Mutating a minibinder against an Alicyclobacillus UPF0102 protein

The target was UPF0102 protein SAMN05421543_10720 from Alicyclobacillus: MTRRALGRFGERFAAEYLERALGWRVERKNWRCRWGELDLVARTPSGVLVIVEVRTRRTDGYGAALESVTAGKRARLARLTRRLLADWTGPAPAVVRVDVIGLTVRGRRVVAMEHIRGAIESVCDE

The starting binder was: MSEEERRDREFGGYRLYFSSPEAYEEFLKAKSEFLEELSELMDSMTSEEFREFWRSFVEKYAR

Predicted starting complex, target first:
Amino acid sequence: MTRRALGRFGERFAAEYLERALGWRVERKNWRCRWGELDLVARTPSGVLVIVEVRTRRTDGYGAALESVTAGKRARLARLTRRLLADWTGPAPAVVRVDVIGLTVRGRRVVAMEHIRGAIESVCDE
Amino acid sequence: MSEEERRDREFGGYRLYFSSPEAYEEFLKAKSEFLEELSELMDSMTSEEFREFWRSFVEKYAR
Repeated sequence: MTRRALGRFGERFAAEYLERALGWRVERKNWRCRWGELDLVARTPSGVLVIVEVRTRRTDGYGAALESVTAGKRARLARLTRRLLADWTGPAPAVVRVDVIGLTVRGRRVVAMEHIRGAIESVCDE
Repeated sequence: MSEEERRDREFGGYRLYFSSPEAYEEFLKAKSEFLEELSELMDSMTSEEFREFWRSFVEKYAR
């Protein structure tokens, strides 16, 4: 499986988990603008808008635990989130946060999953 | 305080309790097998089948 195909598989698995296990609504997949892309944009049943960053790794790769999101990565996600909201045509979200889903994959199978809620809470600050 | 007895974990929207580290390790092995099986089957499942498959697994550990 190529790196791109692995990422697409991980994002699809994450989307199914959010919708089918958690009851969230996935409203955007691979949303893009000229500065980059967001993996998933979803809503909780209570109406919280959640940007979900999906990180997928192979079992034969380095590191078994999900690593912290770097300051540079946080800044990028915050900028993309602000752009998403500027173009938003749906109901205005009162609360916005960023979650991270880490997946460990062997072949085409998920063997571990972590869901870190609120990895970046102040994406609309400033 | 009996906080060492509380093995609170969250998985898939369910809160799970484990009475010992050994019980938690057994769950981790079962979870890995469950996730692997789910990833093989999810393309052939309806949303209702997916939800029931997930529920069936977590109910073994949730109370």

All structures and outcomes here were computed rather than measured, so experiments might disagree.

The first candidate changed binder glycine 12 to aspartate and leucine 35 to histidine, and was predicted to be a far weaker binder than the starting baseline. Leu35 had rested against target Phe13, Val110 and Ala112, while Gly12 grazed target Tyr17, Ala21 and Leu22. No reliable complex emerged, perhaps because both mutations brought polar groups to a greasy surface.

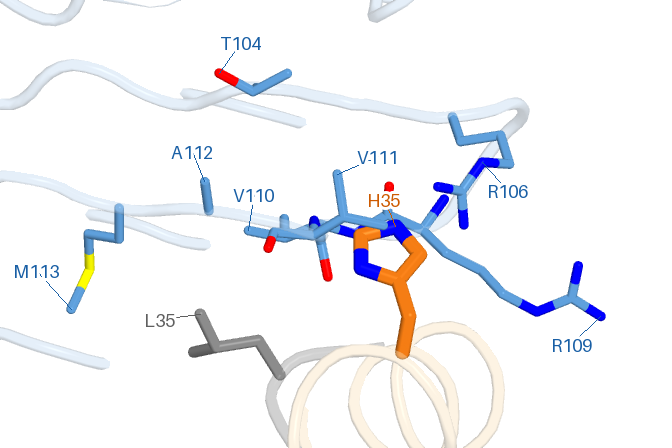
Leucine 35 to histidine, overlaid on the earlier pose, with the old side chain gray, the new orange, and target residues including Val110, Ala112 and Met113 blue. Here and below, any dashes link polar atoms that lie close in one sampled model; the text goes by what most predictions agree on, which may be fewer bonds.

For leucine 35 to alanine with tryptophan 54 to glutamate, predicted binding deteriorated sharply, and the binder's placement became uncertain. Trp54 had covered target Tyr17, Ala21 and Met113, so both mutations removed hydrophobic bulk, and either could have been responsible.

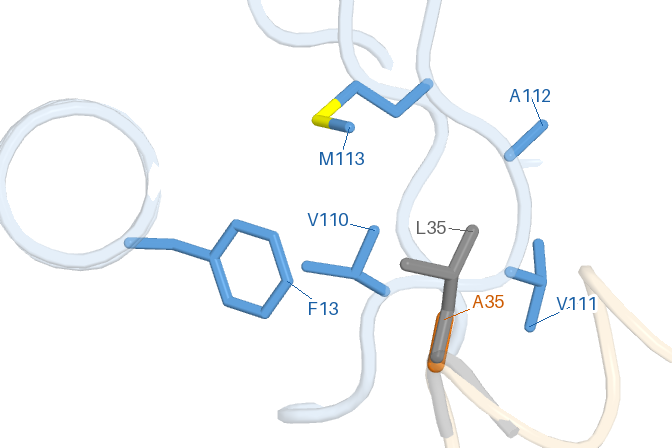
Leucine 35 to alanine, overlaid on the earlier pose, near target Phe13, Val110 and Ala112.

Carrying leucine 35 to glutamate alone, the binder was expected to bind far worse, with no dependable pose. This isolated position 35, where burying a carboxylate against target Phe13, Val110 and Ala112 was probably too costly.

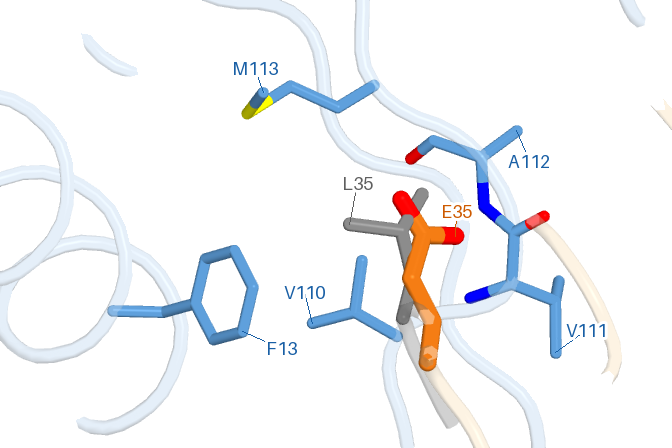
Leucine 35 to glutamate, overlaid on the earlier pose, near target Phe13, Val110 and Ala112.

With glutamate 36 to proline and glutamate 40 to lysine introduced, predicted affinity fell. Both glutamates had paired with target Arg109, and Glu36 also reached target Arg106 and the Val110 backbone. The new pose was unreliable, but proline could have distorted the first helix, and lysine could have repelled the arginine.

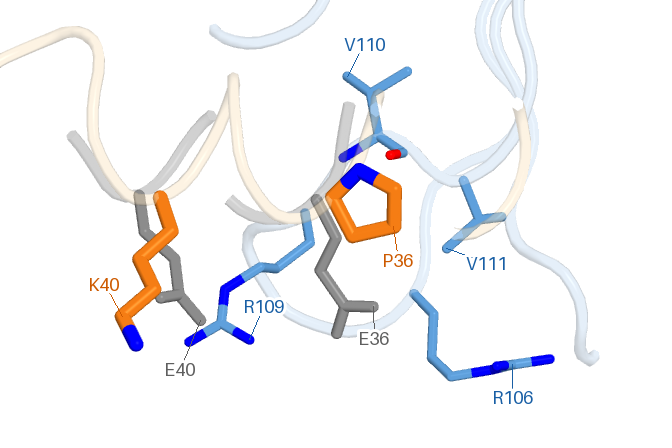
Glutamate 36 to proline and glutamate 40 to lysine, near target Arg106, Arg109 and Val110.

The phenylalanine 50 to leucine candidate was predicted to be about as good a binder as the baseline, and was not kept. Leucine still touched target Arg20 but lost target Glu16. Binder Trp54 also met Arg20, possibly compensating, although binder Arg51 brought a like charge close to it.

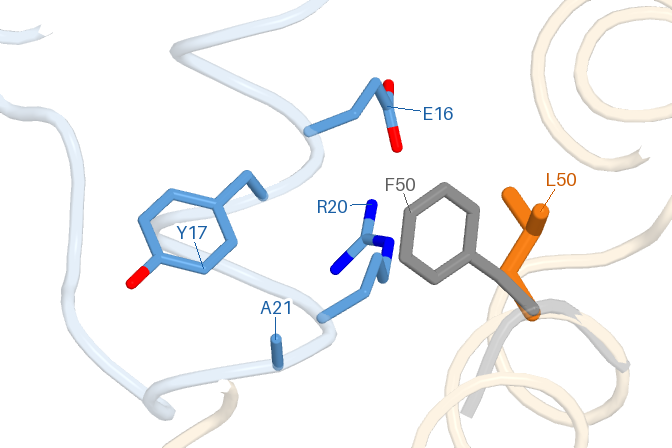
Phenylalanine 50 to leucine, near target Glu16 and Arg20.

For aspartate 8 to glutamate with lysine 31 to glutamine, modelled binding improved, and both entered the baseline. Lys31 had only brushed target Met113, whereas glutamine hydrogen-bonded to its backbone. Position 8 made no steady contact either way, so that bond was a plausible but unisolated explanation. Elsewhere, binder Phe50 reached target Ala21, and binder Met42 left target Arg12.

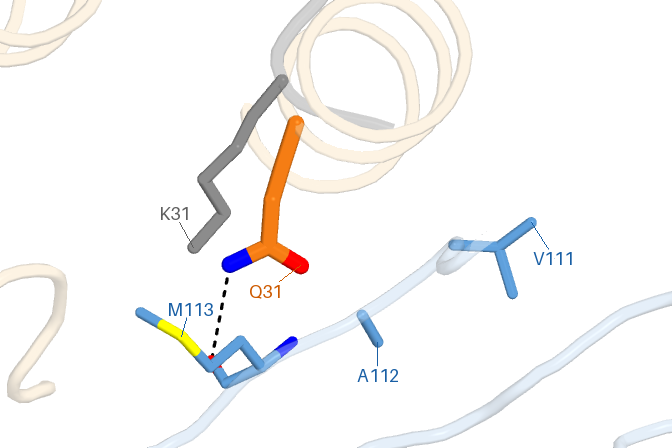
Lysine 31 to glutamine, near target Val111, Ala112 and Met113.

Carrying serine 39 to leucine and methionine 42 to glutamine, the binder was predicted to bind far worse and could not be placed reliably. Leucine lacked the hydroxyl that had bonded to the target's Val110 backbone, and glutamine probably suited target Phe13 less well than methionine had.

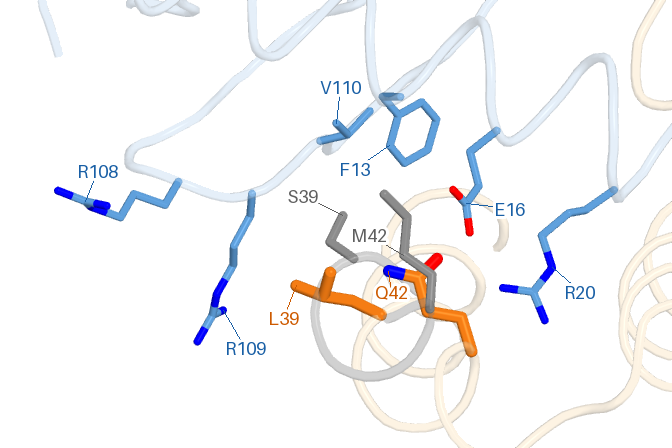
Serine 39 to leucine and methionine 42 to glutamine, near target Phe13, Glu16 and Val110.

With glutamate 10 to glutamine and phenylalanine 50 to tryptophan, computed affinity fell. Position 10 traded its salt bridge to target Arg117 for hydrogen bonds to the target backbone at His115 and Arg117. Tryptophan kept contact with target Tyr17, Arg20 and Ala21 and added Glu16. Either the lost charge or the larger ring might have outweighed those gains.

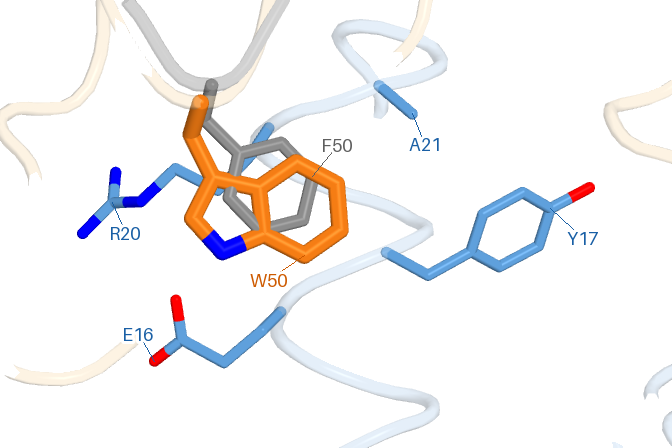
Phenylalanine 50 to tryptophan, near target Glu16, Tyr17, Arg20 and Ala21.

The candidate combining leucine 38 to lysine and phenylalanine 50 to aspartate was predicted to be much the weaker binder, without a trustworthy pose. Leu38 had leaned on target Phe13, and Phe50 on Tyr17, Arg20 and Ala21 of the same target helix. Charges presumably fitted that largely nonpolar face poorly.

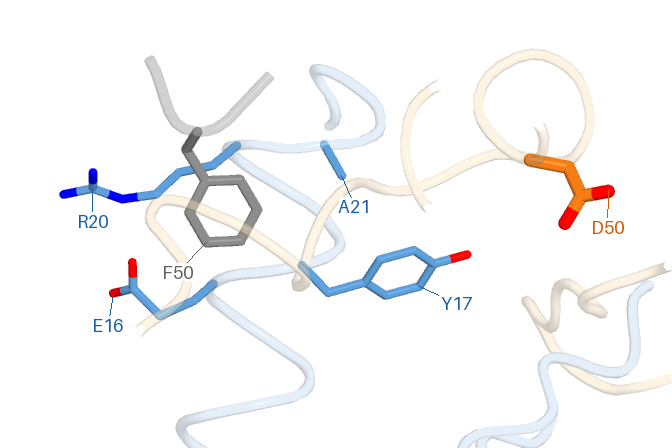
Phenylalanine 50 to aspartate, overlaid on the earlier pose, near target Tyr17, Arg20 and Ala21.

For glutamate 36 to methionine with serine 47 to threonine, predicted binding improved, and both were carried forward. Methionine gave up the salt bridge to target Arg106 but lay against target Arg109 and Val111, preserving the backbone bond to Val110. Threonine settled against target Arg20, which serine had only skimmed. Added nonpolar contact at either site may have helped.

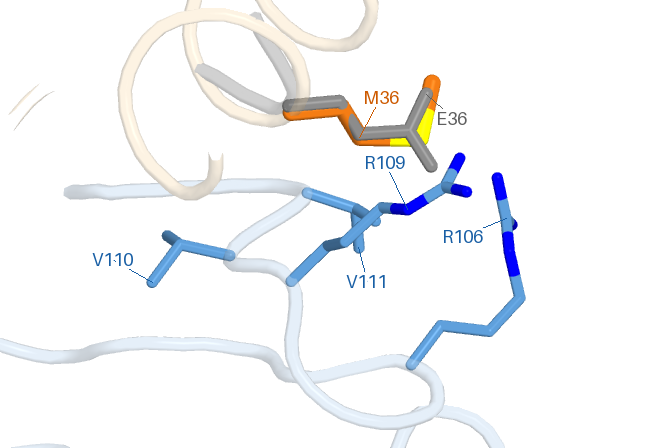
Glutamate 36 to methionine, near target Arg106, Arg109 and Val111.

Carrying glutamate 10 to arginine and serine 32 to arginine, the binder was expected to bind worse. Position 10 lost its salt bridge to target Arg117, while position 32 lost its bond to the target's Val111 backbone and put positive charge beside target Arg106. Binder Arg9 gained a salt bridge to target Glu114, apparently too little compensation on this arginine-rich surface.

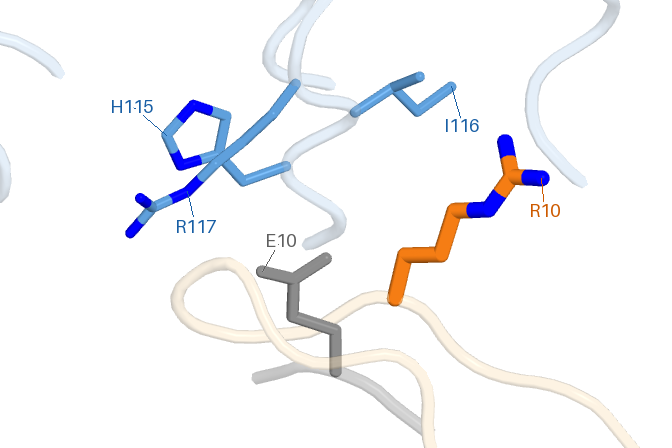
Glutamate 10 to arginine, near target His115, Ile116 and Arg117.

With phenylalanine 11 to asparagine and phenylalanine 50 to tryptophan, predicted affinity fell steeply and the pose became uncertain. The earlier Trp50 candidate had stayed docked, so suspicion fell on losing Phe11's hydrophobic contact with target Met113, though that mutation was never tested alone.

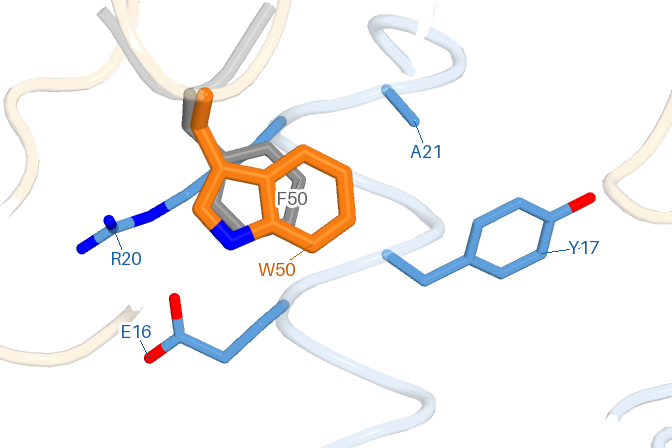
Phenylalanine 50 to tryptophan, near target Glu16, Tyr17, Arg20 and Ala21.

The methionine 42 to arginine candidate was predicted to be a far weaker binder. Arginine formed a salt bridge with target Glu16 but abandoned target Phe13. Binder Met36 also lost its backbone bond to target Val110, and binder Asp43 its salt bridge to target Arg12. The new ion pair seemingly could not repay the lost hydrophobic contact and wider disruption.

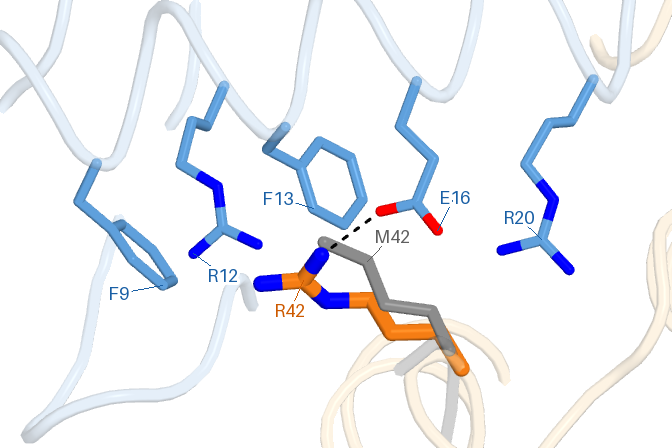
Methionine 42 to arginine, near target Arg12, Phe13 and Glu16.

For tryptophan 54 to valine, modelled binding improved greatly, making this the baseline. Valine kept contact with target Ala21 but no longer reached Tyr17 or Met113. Meanwhile binder Arg9 engaged target Glu114 and the Met113 backbone, and binder Glu10 met target His115. Removing the bulky ring may have let the binder's first strand sit closer.

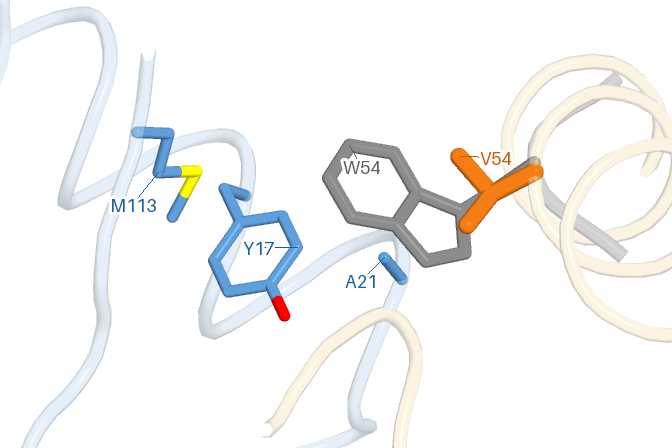
Tryptophan 54 to valine, near target Tyr17, Ala21 and Met113.

Carrying glutamate 10 to glutamine alone, the binder was predicted to bind like the baseline, which stood. Glutamine stayed against target His115 and Arg117 without the salt bridge. That suggested the charge was dispensable and that Trp50 had hurt the earlier pairing, albeit in a different background.

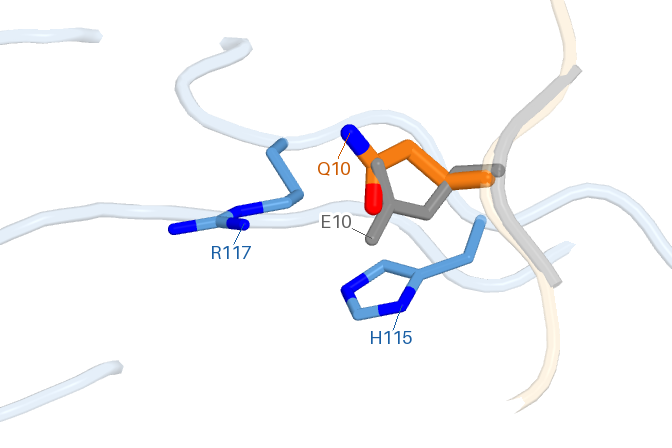
Glutamate 10 to glutamine, near target His115 and Arg117.

With serine 32 to alanine, computed affinity held roughly steady, and serine was retained. A hydrogen bond to the target's Val111 backbone gave way to nonpolar contact with the same residue, apparently an even trade.

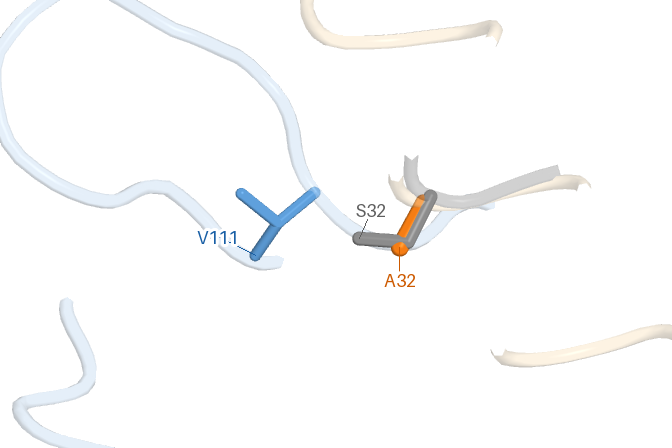
Serine 32 to alanine, near target Val111.

The candidate with arginine 9 to valine and serine 39 to threonine was predicted to be about as good a binder, leaving the baseline unchanged. Valine lost the contacts with target Met113 and Glu114, while threonine preserved the bond to the target's Val110 backbone and reached target Phe9. The effects may have been small or may have cancelled.

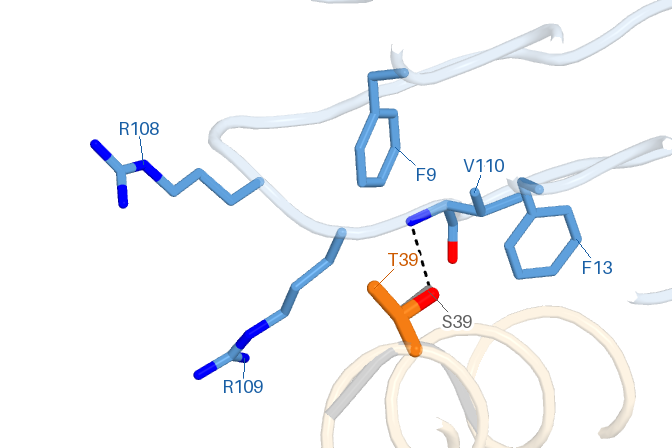
Serine 39 to threonine, near target Phe9, Arg109 and Val110.

The best design, predicted to bind far better than the start, combined aspartate 8 to glutamate, lysine 31 to glutamine, glutamate 36 to methionine, serine 47 to threonine and tryptophan 54 to valine: MSEEERREREFGGYRLYFSSPEAYEEFLKAQSEFLMELSELMDSMTTEEFREFVRSFVEKYAR

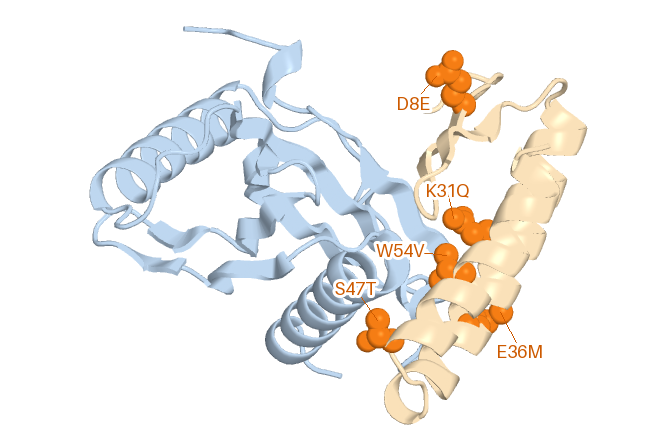
The final complex, with the target pale blue, the binder pale orange and the mutated side chains as orange spheres.

Overall, the predictions favored a hydrophobic binder face: Phe11 against target Tyr17 and Met113, Leu35 and Met36 along the target strand from Arg109 to Met113, and Met42, Thr47 and Phe50 along the target helix from Phe13 to Ala21. Binder position 50 tolerated leucine, and position 54 did much better with valine than tryptophan. Small residues suited binder positions 32 (serine or alanine) and 39 (serine or threonine). Binder Glu10, Glu40 and Asp43 paired with target arginines, although neutral glutamine served equally at position 10.

The predictions went most clearly against glutamate at binder position 35 and arginine at 42. On the weaker evidence of paired mutations, they also disfavored polar replacements elsewhere on the hydrophobic face, tryptophan at 50, proline in the first helix, and positive charges facing the target's arginines.